# Substitutions in a nanobody against a UPF0158 family protein

The target was a UPF0158 family protein from an unclassified Psychrosphaera.

Target sequence: MIIDLDEIINAVEFVSASHVFDNEAYINRKSGDIIYIGDLIDEPAPSDLNEAGKYLQIPTKRALDLGKRLALDFTALNMPDKSGYILSVFSRSGAYERFKTLLDNRGQTENWYAYENNKIKVAVIDWCKANSINYT

Starting nanobody, numbered sequentially along the chain: DVQLVESGGGVVQPGGSLRLSCVASGYGYRLSVMGWYRQAPGKEREKVAHIFHTIFTPYADSAKGRFTISRDESKNTVYLQMNSLRPEDTAAYYCRAGDSEDEKEYWGQGTLVTVSS

Co-folded model of the target and the binder:
């Protein structure tokens, strides 16, 4: 079975909000259905969720290394004069708020989202290959 | 600082419709999640509908089939189309927004919906 790549990417976005909403998502390996679980989902979790080999858990952006490293890489490419600043920003809490403020001040916000979207897509494709998930 | 302002509330008869709007100002970036909660007098605040980025839109059971959440990214605005309204939908409706990379959440001050015969 083949899964729409955009559905997998959307599931990654959903689970990446987990520190706010305790979100999880799984691929049913047989059906290709994506199962969503969290405080915002009224449907109960499947009773067979823990059955070995049946489900594959959707990774967070953090698990795909799409957090701090991505922001540092973007800064090095597009605002190299701010590489030291961003490194210090990510040593403290509130890093993404400060990073987004820098993006706004430099007119880089749309470039960042385009860069992030592309890197998410590449990472999800690589994850699918590593886990034998066929996608379109 | 992010500010959420709701509008579109009012008084409507059972079976009627209303469209709520929530404009996010002071935040020039894509918010990862926006949504609606409601609180009837003397009741706990409860979820209604949320939208994650552009596509995934979980609804509370009480809203499914009657309410539709949507987003206009260019206006930084989320909407709740409420159809087939019932007296039990009477509540203050609150907009909520958050960002998956930040622990902050934002709330509007609410807009009142009254459904009465």
């Amino acid at each position: 079975m083949i899964i729409d790549l955009d559905e997998i990417i959307n599931a990654v976005e959903f689970v990446s909000a987990s520190h706010v909403f305790d979100n999880e998502a799984y691929i049913n390996r047989k059906s290709g259905d994506i199962i969503y679980i969290g405080d915002l989902i009224d449907e109960p979790a499947p009773s067979d969720l823990n059955e070995a080999g049946k489900y594959l858990q959707i990774p967070t952006k953090r698990a795909l290394d799409l957090g701090k490293r991505l922001a540092l890489d973007f800064t090095a490419l597009n605002m190299p004069d701010k590489s030291g600043y961003i490194l210090s920003v990510f040593s403290r809490s509130g890093a993404y708020e400060r990073f987004k403020t820098l993006l706004d001040n430099r007119g880089q916000t749309e470039n960042w989202y385009a860069y992030e979207n592309n890197k998410i897509k590449v990472a999800v494709i690589d994850w699918c290959k590593a886990n034998s998930i066929n996608y379109t | 600082d992010v500010q959420l302002v709701e509008s579109g509330g009012g008084v409507v008869q059972p079976g009627g419709s209303l469209r709520l709007s929530c404009v996010a100002s002071g935040y020039g970036y894509r918010l990862s999640v926006m949504g609606w909660y409601r609180q009837a007098p003397g009741k706990e605040r409860e979820k209604v509908a949320h939208i994650f980025h552009t596509i995934f839109t979980p609804y509370a059971d009480s809203a499914k089939g009657r309410f539709t959440i949507s987003r206009d990214e260019s206006k930084n605005t989320v909407y709740l189309q409420m159809n087939s309204l019932r007296p039990e939908d009477t509540a203050a409706y609150y907009c909520r927004a958050g960002d998956s990379e930040d622990e902050k959440e934002y709330w509007g001050q609410g807009t009142l919906v009254t459904v009465s015969s």

All structures and substitution effects described here were computed predictions, not measurements.

## Step 1: P58I

With P58I in CDR2, predicted affinity rose above that of the starting design. Proline had touched only target I41, whereas isoleucine also reached F14 and L40, probably covering this hydrophobic patch more fully. Nearby, binder F56 exchanged its contact with target I41 for one with N10, which binder I55 no longer touched. The P58I design became the reference, the best design so far and the basis for comparison.

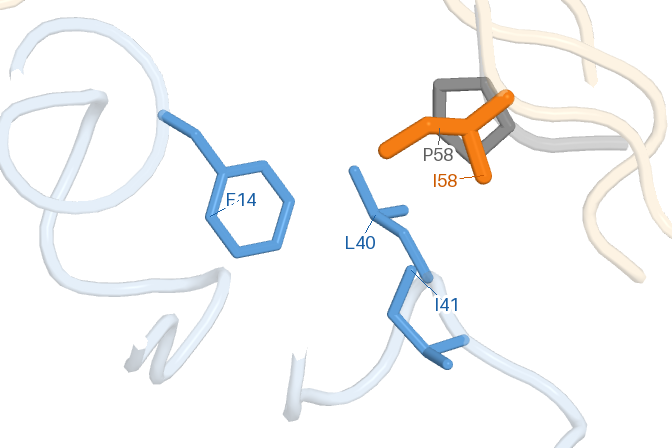
P58I, with the old side chain in gray, the new one in orange and target F14, L40 and I41 in blue. Here and below, any dashes link polar atoms that lie close in one sampled model; the text follows the consensus of the predictions, so the two can differ.

## Step 2: K104Q

K104Q in CDR3 left predicted affinity about the same. Lysine had formed a salt bridge with target E97, while neutral glutamine only grazed S18. Binder E103 gained a salt bridge to target R62, and binder E105 met target V20, which may have offset the loss. The reference kept lysine.

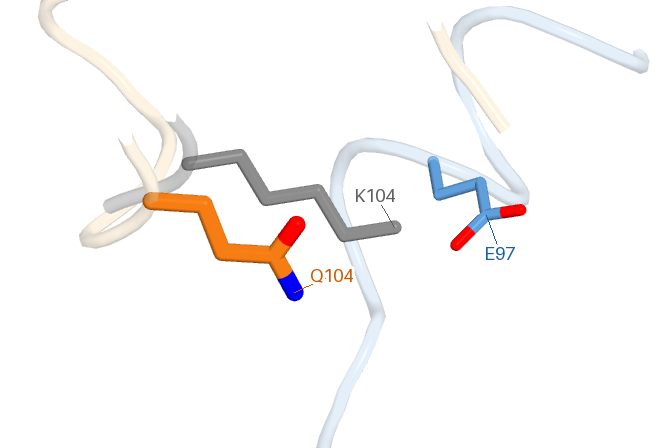
K104Q, shown with target E97.

## Step 3: D99N

Predicted affinity held steady after D99N, also in CDR3. Replacing the carboxylate with an amide removed a salt bridge to target K100 and left only glancing contacts with A17, S18 and K100. The charge pair apparently contributed little, as can happen where water competes for both partners. The substitution was not kept.

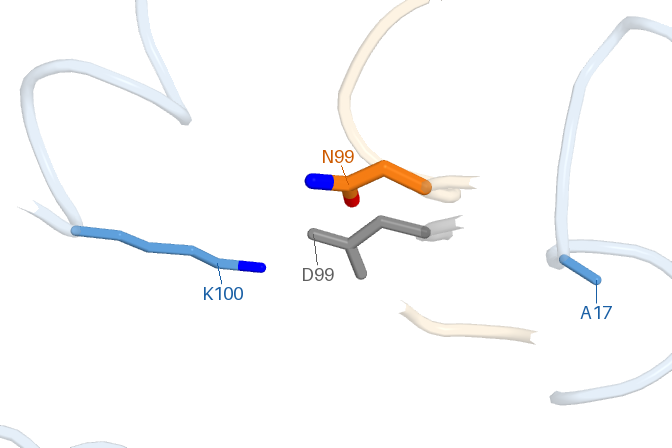
D99N, shown with target A17 and K100.

## Step 4: S100A

The CDR3 substitution S100A made no appreciable difference to predicted affinity. Removing the hydroxyl cost a hydrogen bond to target K61, and alanine rested against target A17 instead. Binder D102 gained contact with target Y96 and hydrogen bonds to the backbone of Y96 and E97, possibly in compensation. The reference was unchanged.

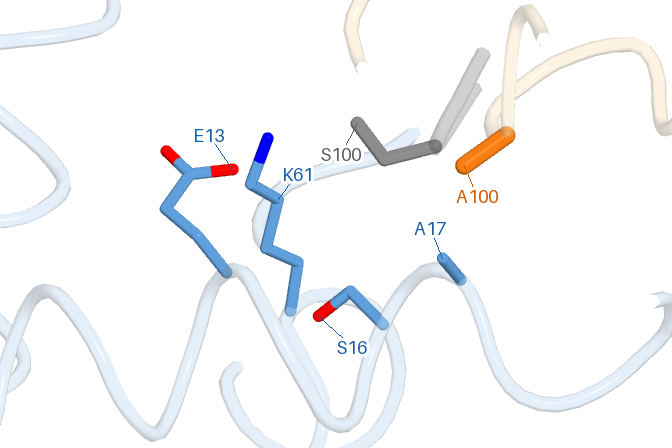
S100A, shown with target E13, S16, A17 and K61.

## Step 5: S100T

With S100T at the same position, predicted affinity stayed level. Threonine hydrogen-bonded to the backbone of target S16, replacing serine's bond to K61, and binder E101 gained a salt bridge to target R62. The position seemed to accept several small side chains without depending on one partner. Serine remained in the reference.

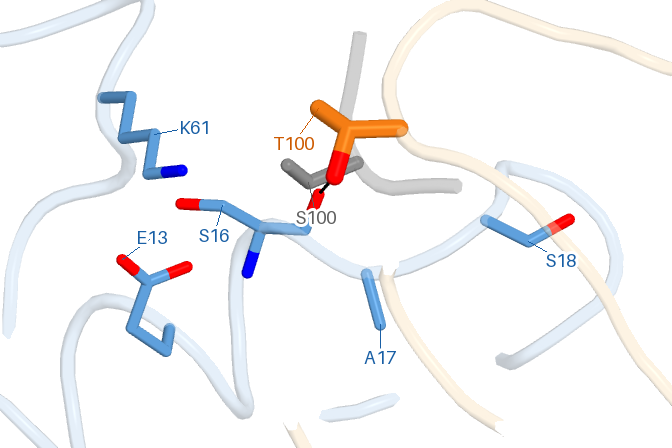
S100T, shown with target S16, A17, S18 and K61.

## Step 6: F56W

F56W in CDR2 made predicted affinity fall. Phenylalanine had lain against target N10, F14 and Y36, and tryptophan retained F14 and Y36. New contacts elsewhere, binder Y27 with target T101 and binder E105 with target V20, did not rescue the design. The contacts alone left the cause unclear, though the bulkier indole may have fitted less comfortably. The substitution was dropped.

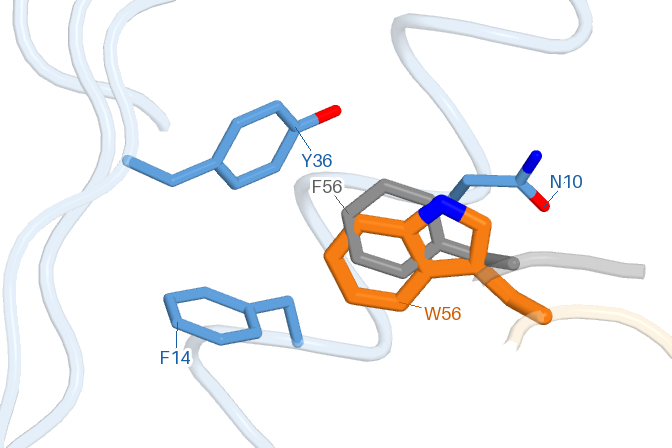
F56W, shown with target N10, F14 and Y36.

## Step 7: F56V+R96I

When F56V in CDR2 was combined with R96I in CDR3, predicted affinity fell. The short valine kept target N10 and Y36 but no longer reached F14, while binder I55 regained contact with target N10. At binder position 96, arginine had leaned on target F21, which isoleucine scarcely touched. Poorer coverage of either aromatic ring could have been responsible, and neither substitution was carried forward.

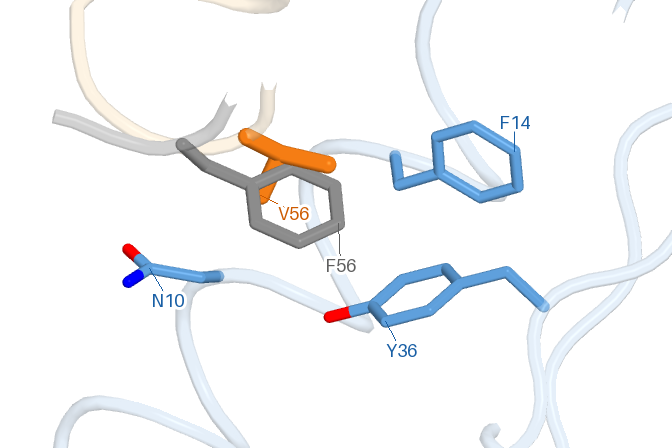
F56V, shown with target N10, F14 and Y36.

## Step 8: F52P

After F52P in CDR2, predicted affinity fell sharply. The phenyl ring had sat against target F14, A17 and L40, whereas proline made no consistent contact. Binder H50 also lost touch with target F21. Beyond uncovering a hydrophobic surface, proline may have distorted the loop, since it restricts the backbone and lacks an amide hydrogen. The reference retained F52.

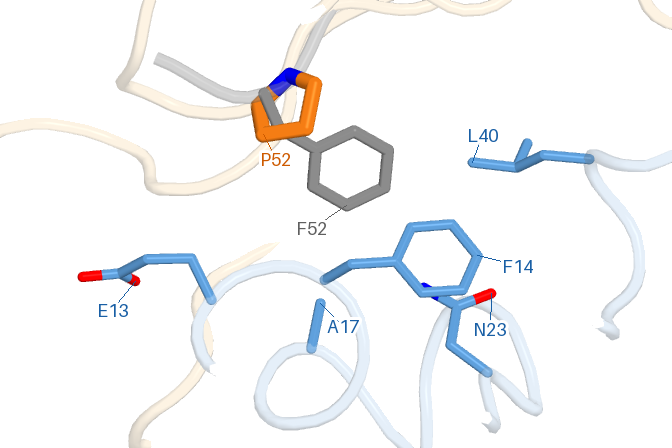
F52P, shown with target E13, F14, A17, N23 and L40.

## Step 9: G28L+F56L

Pairing G28L in CDR1 with F56L in CDR2 left predicted affinity essentially unchanged. Glycine had brushed target T109, and its replacement found no steady partner. Binder L56 lost target N10 but held F14 and Y36, just as tryptophan had in step 6. That suggested size and shape mattered more here than touching N10, although G28L could have masked a cost. The pair was not adopted.

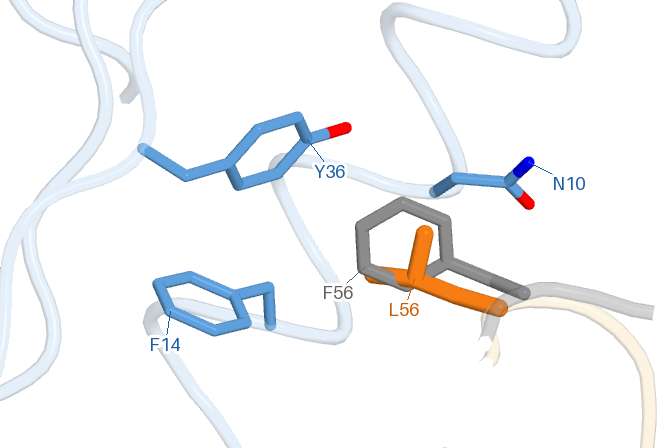
F56L, shown with target N10, F14 and Y36.

## Step 10: F52M

F52M in CDR2 brought a fall in predicted affinity. Methionine preserved the contacts with target F14 and A17 but lost L40, and binder I58 slipped away from target I41. A flexible hydrophobic chain seemed to replace the flat ring only partly, though it did less harm than proline. Phenylalanine stayed in the reference.

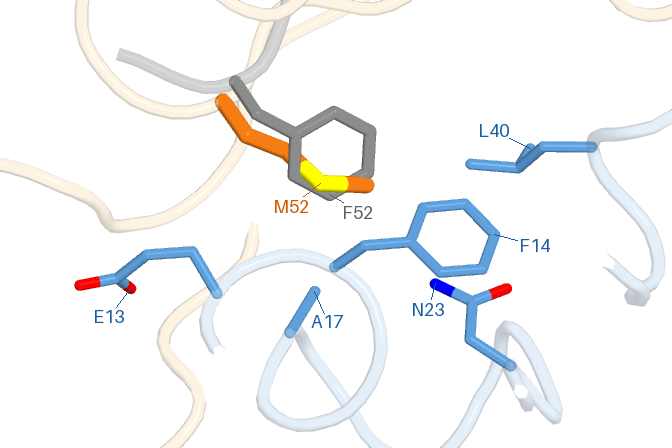
F52M, shown with target E13, F14, A17, N23 and L40.

## Step 11: G28K

With G28K in CDR1, predicted affinity hardly moved. Glycine's faint contact with target T109 gave way to an equally marginal one with target D104, without a salt bridge. Binder D1 also ceased to lie near the like-charged target E97, to no evident benefit. Position 28 appeared peripheral, and glycine was retained.

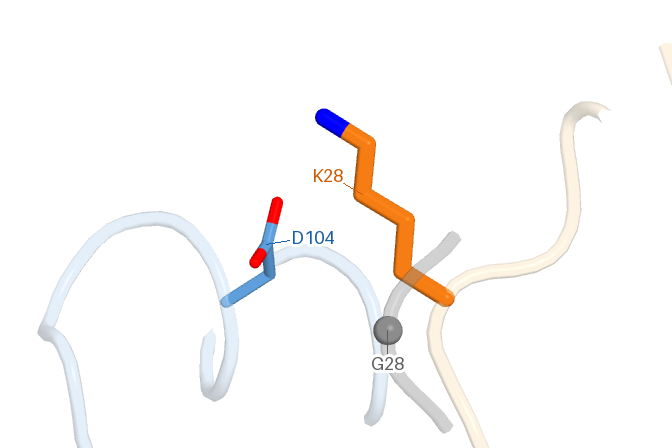
G28K, shown with target D104.

## Step 12: Y29V+E101L

Y29V in CDR1 and E101L in CDR3 together produced no clear change in predicted affinity. Valine kept tyrosine's contact with target K100 but traded Y113 for T109. Leucine stayed against target Y96 and added G67, giving up both glutamate's salt bridge to K100 and its unfavorable proximity to E116. Elsewhere, binder Y27 met target K100, and binder D102 approached the like-charged target E97. Gains and losses may have canceled, and the reference stood.

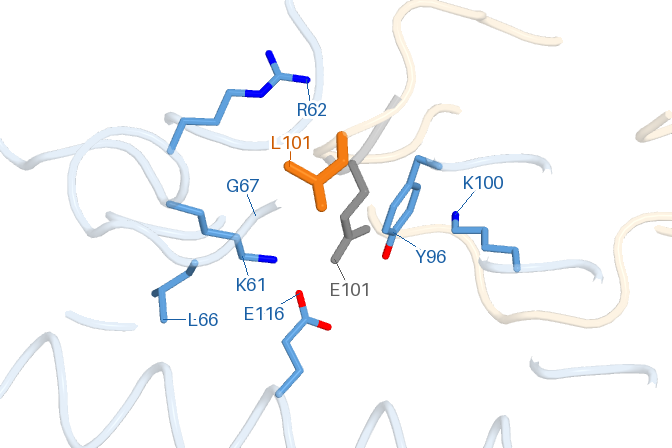
E101L, shown with target residues including G67, Y96, K100 and E116.

## Step 13: R30K+F56R

Combining R30K in CDR1 with F56R in CDR2 caused a large fall in predicted affinity. Lysine preserved arginine's packing and backbone hydrogen bond with target Y113 and added a hydrogen bond to N117. Binder R56 kept target Y36 but lost N10 and F14. Placing a charge beside this aromatic surface seemed the likelier cause, although neither substitution was tried alone. Both were discarded.

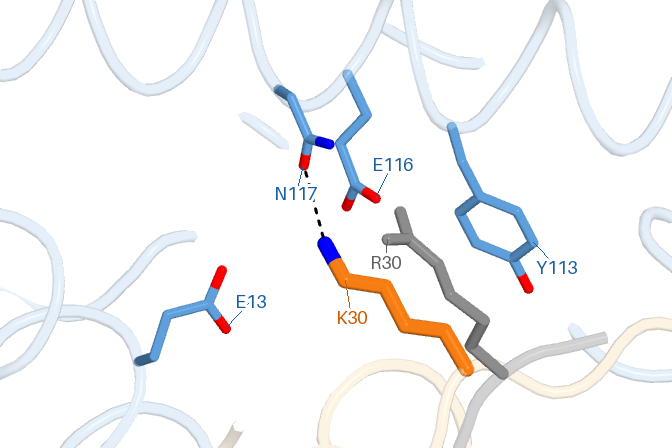
R30K, shown with target E13, Y113, E116 and N117.

## Step 14: F52H+I58S

With F52H+I58S, both in CDR2, predicted affinity fell steeply. In the reference, these residues had together covered target F14, A17, L40 and I41. The variant could not be placed reliably on the target, so its contacts could not be interpreted. Making both side chains more polar plausibly undermined the hydrophobic center of the interface, but their separate effects remained unknown. Neither was kept.

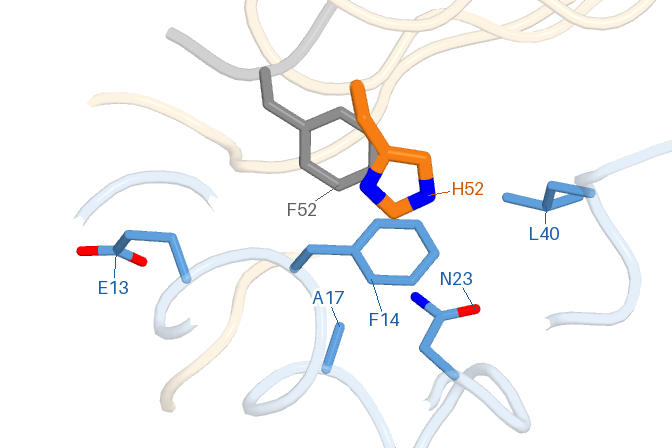
F52H, shown with target E13, F14, A17, N23 and L40.

## Step 15: G98V+E101D

The CDR3 pair G98V+E101D made predicted affinity rise. Glycine had lacked a stable contact, whereas valine supplied a nonpolar side chain against target F21. The shorter aspartate kept glutamate's contact with target Y96 and its salt bridge to K100, and now also nestled against K100, though it remained near the like-charged E116. Either better coverage of F21 or a closer fit at K100 could have helped. Both substitutions joined P58I in the reference.

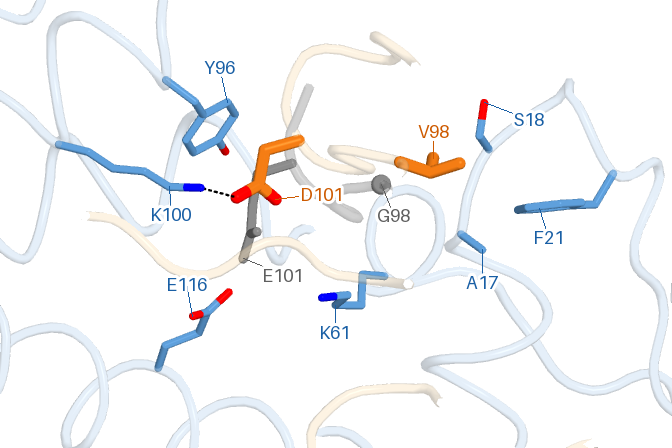
G98V+E101D, shown with target residues including F21, Y96, K100 and E116.

## Step 16: I55F

Following I55F in CDR2, predicted affinity rose. Neither the reference's isoleucine nor the new phenylalanine touched the target consistently, so direct contacts did not explain the gain. An effect on the shape of the loop was possible but unproven. I55F was carried into the reference.

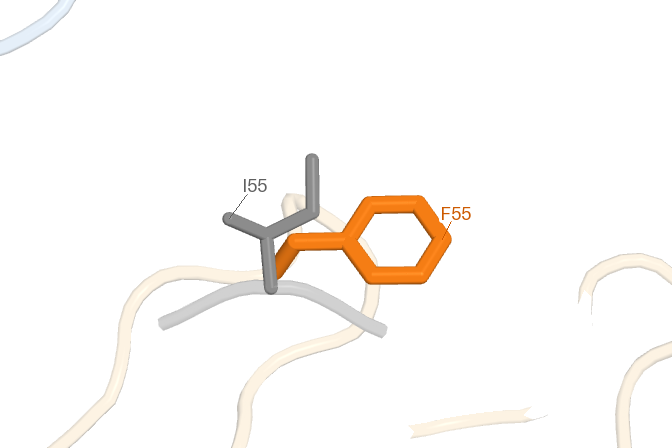
I55F, with no target residue close enough to be drawn.

## The resulting design: I55F+P58I+G98V+E101D

The design from step 16 was the best overall. Its predicted affinity stood far above that of the starting nanobody, and its interface was modeled with confidence.

Final sequence: DVQLVESGGGVVQPGGSLRLSCVASGYGYRLSVMGWYRQAPGKEREKVAHIFHTFFTIYADSAKGRFTISRDESKNTVYLQMNSLRPEDTAAYYCRAVDSDDEKEYWGQGTLVTVSS

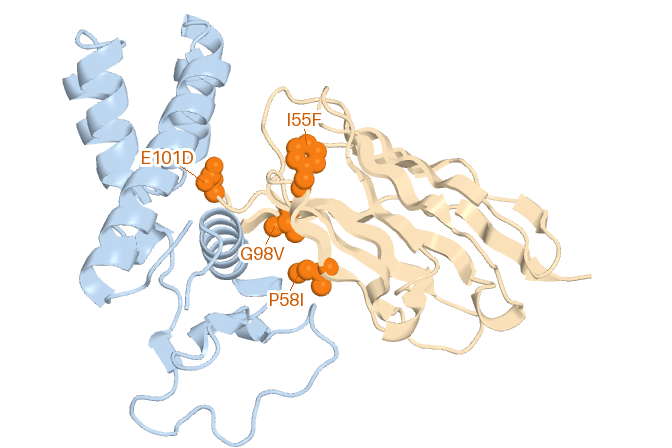
The final complex, with the target in pale blue, the binder in pale orange and the side chains changed by I55F+P58I+G98V+E101D as orange spheres.

## What this target wanted from a binder

Above all, the predictions favored hydrophobic CDR2 side chains around target F14: phenylalanine at binder position 52, phenylalanine or perhaps leucine at 56 beside target Y36, and isoleucine at 58 reaching target L40 and I41. Phenylalanine at binder position 55 also helped, for unclear reasons. In CDR3, they favored the combination of valine at 98 against target F21 and aspartate at 101 against target K100.

Polar contacts surrounded this center in the final model, including binder R30 with target Y113, E116 and N117, binder K47 with target D39 and D42, and binder H53 with target E13, although their individual importance was not established. Binder positions 28, 99, 100 and 104 tolerated the substitutions tried without benefiting from them.

The predictions disfavored every replacement tried for binder F52, as well as tryptophan at 56. Valine or arginine at 56 and serine at 58 appeared only in pairs that lowered predicted affinity, so the case against them was less direct. Taken together, the results argued against shrinking the side chains around target F14 too far, overfilling that space, or making it polar.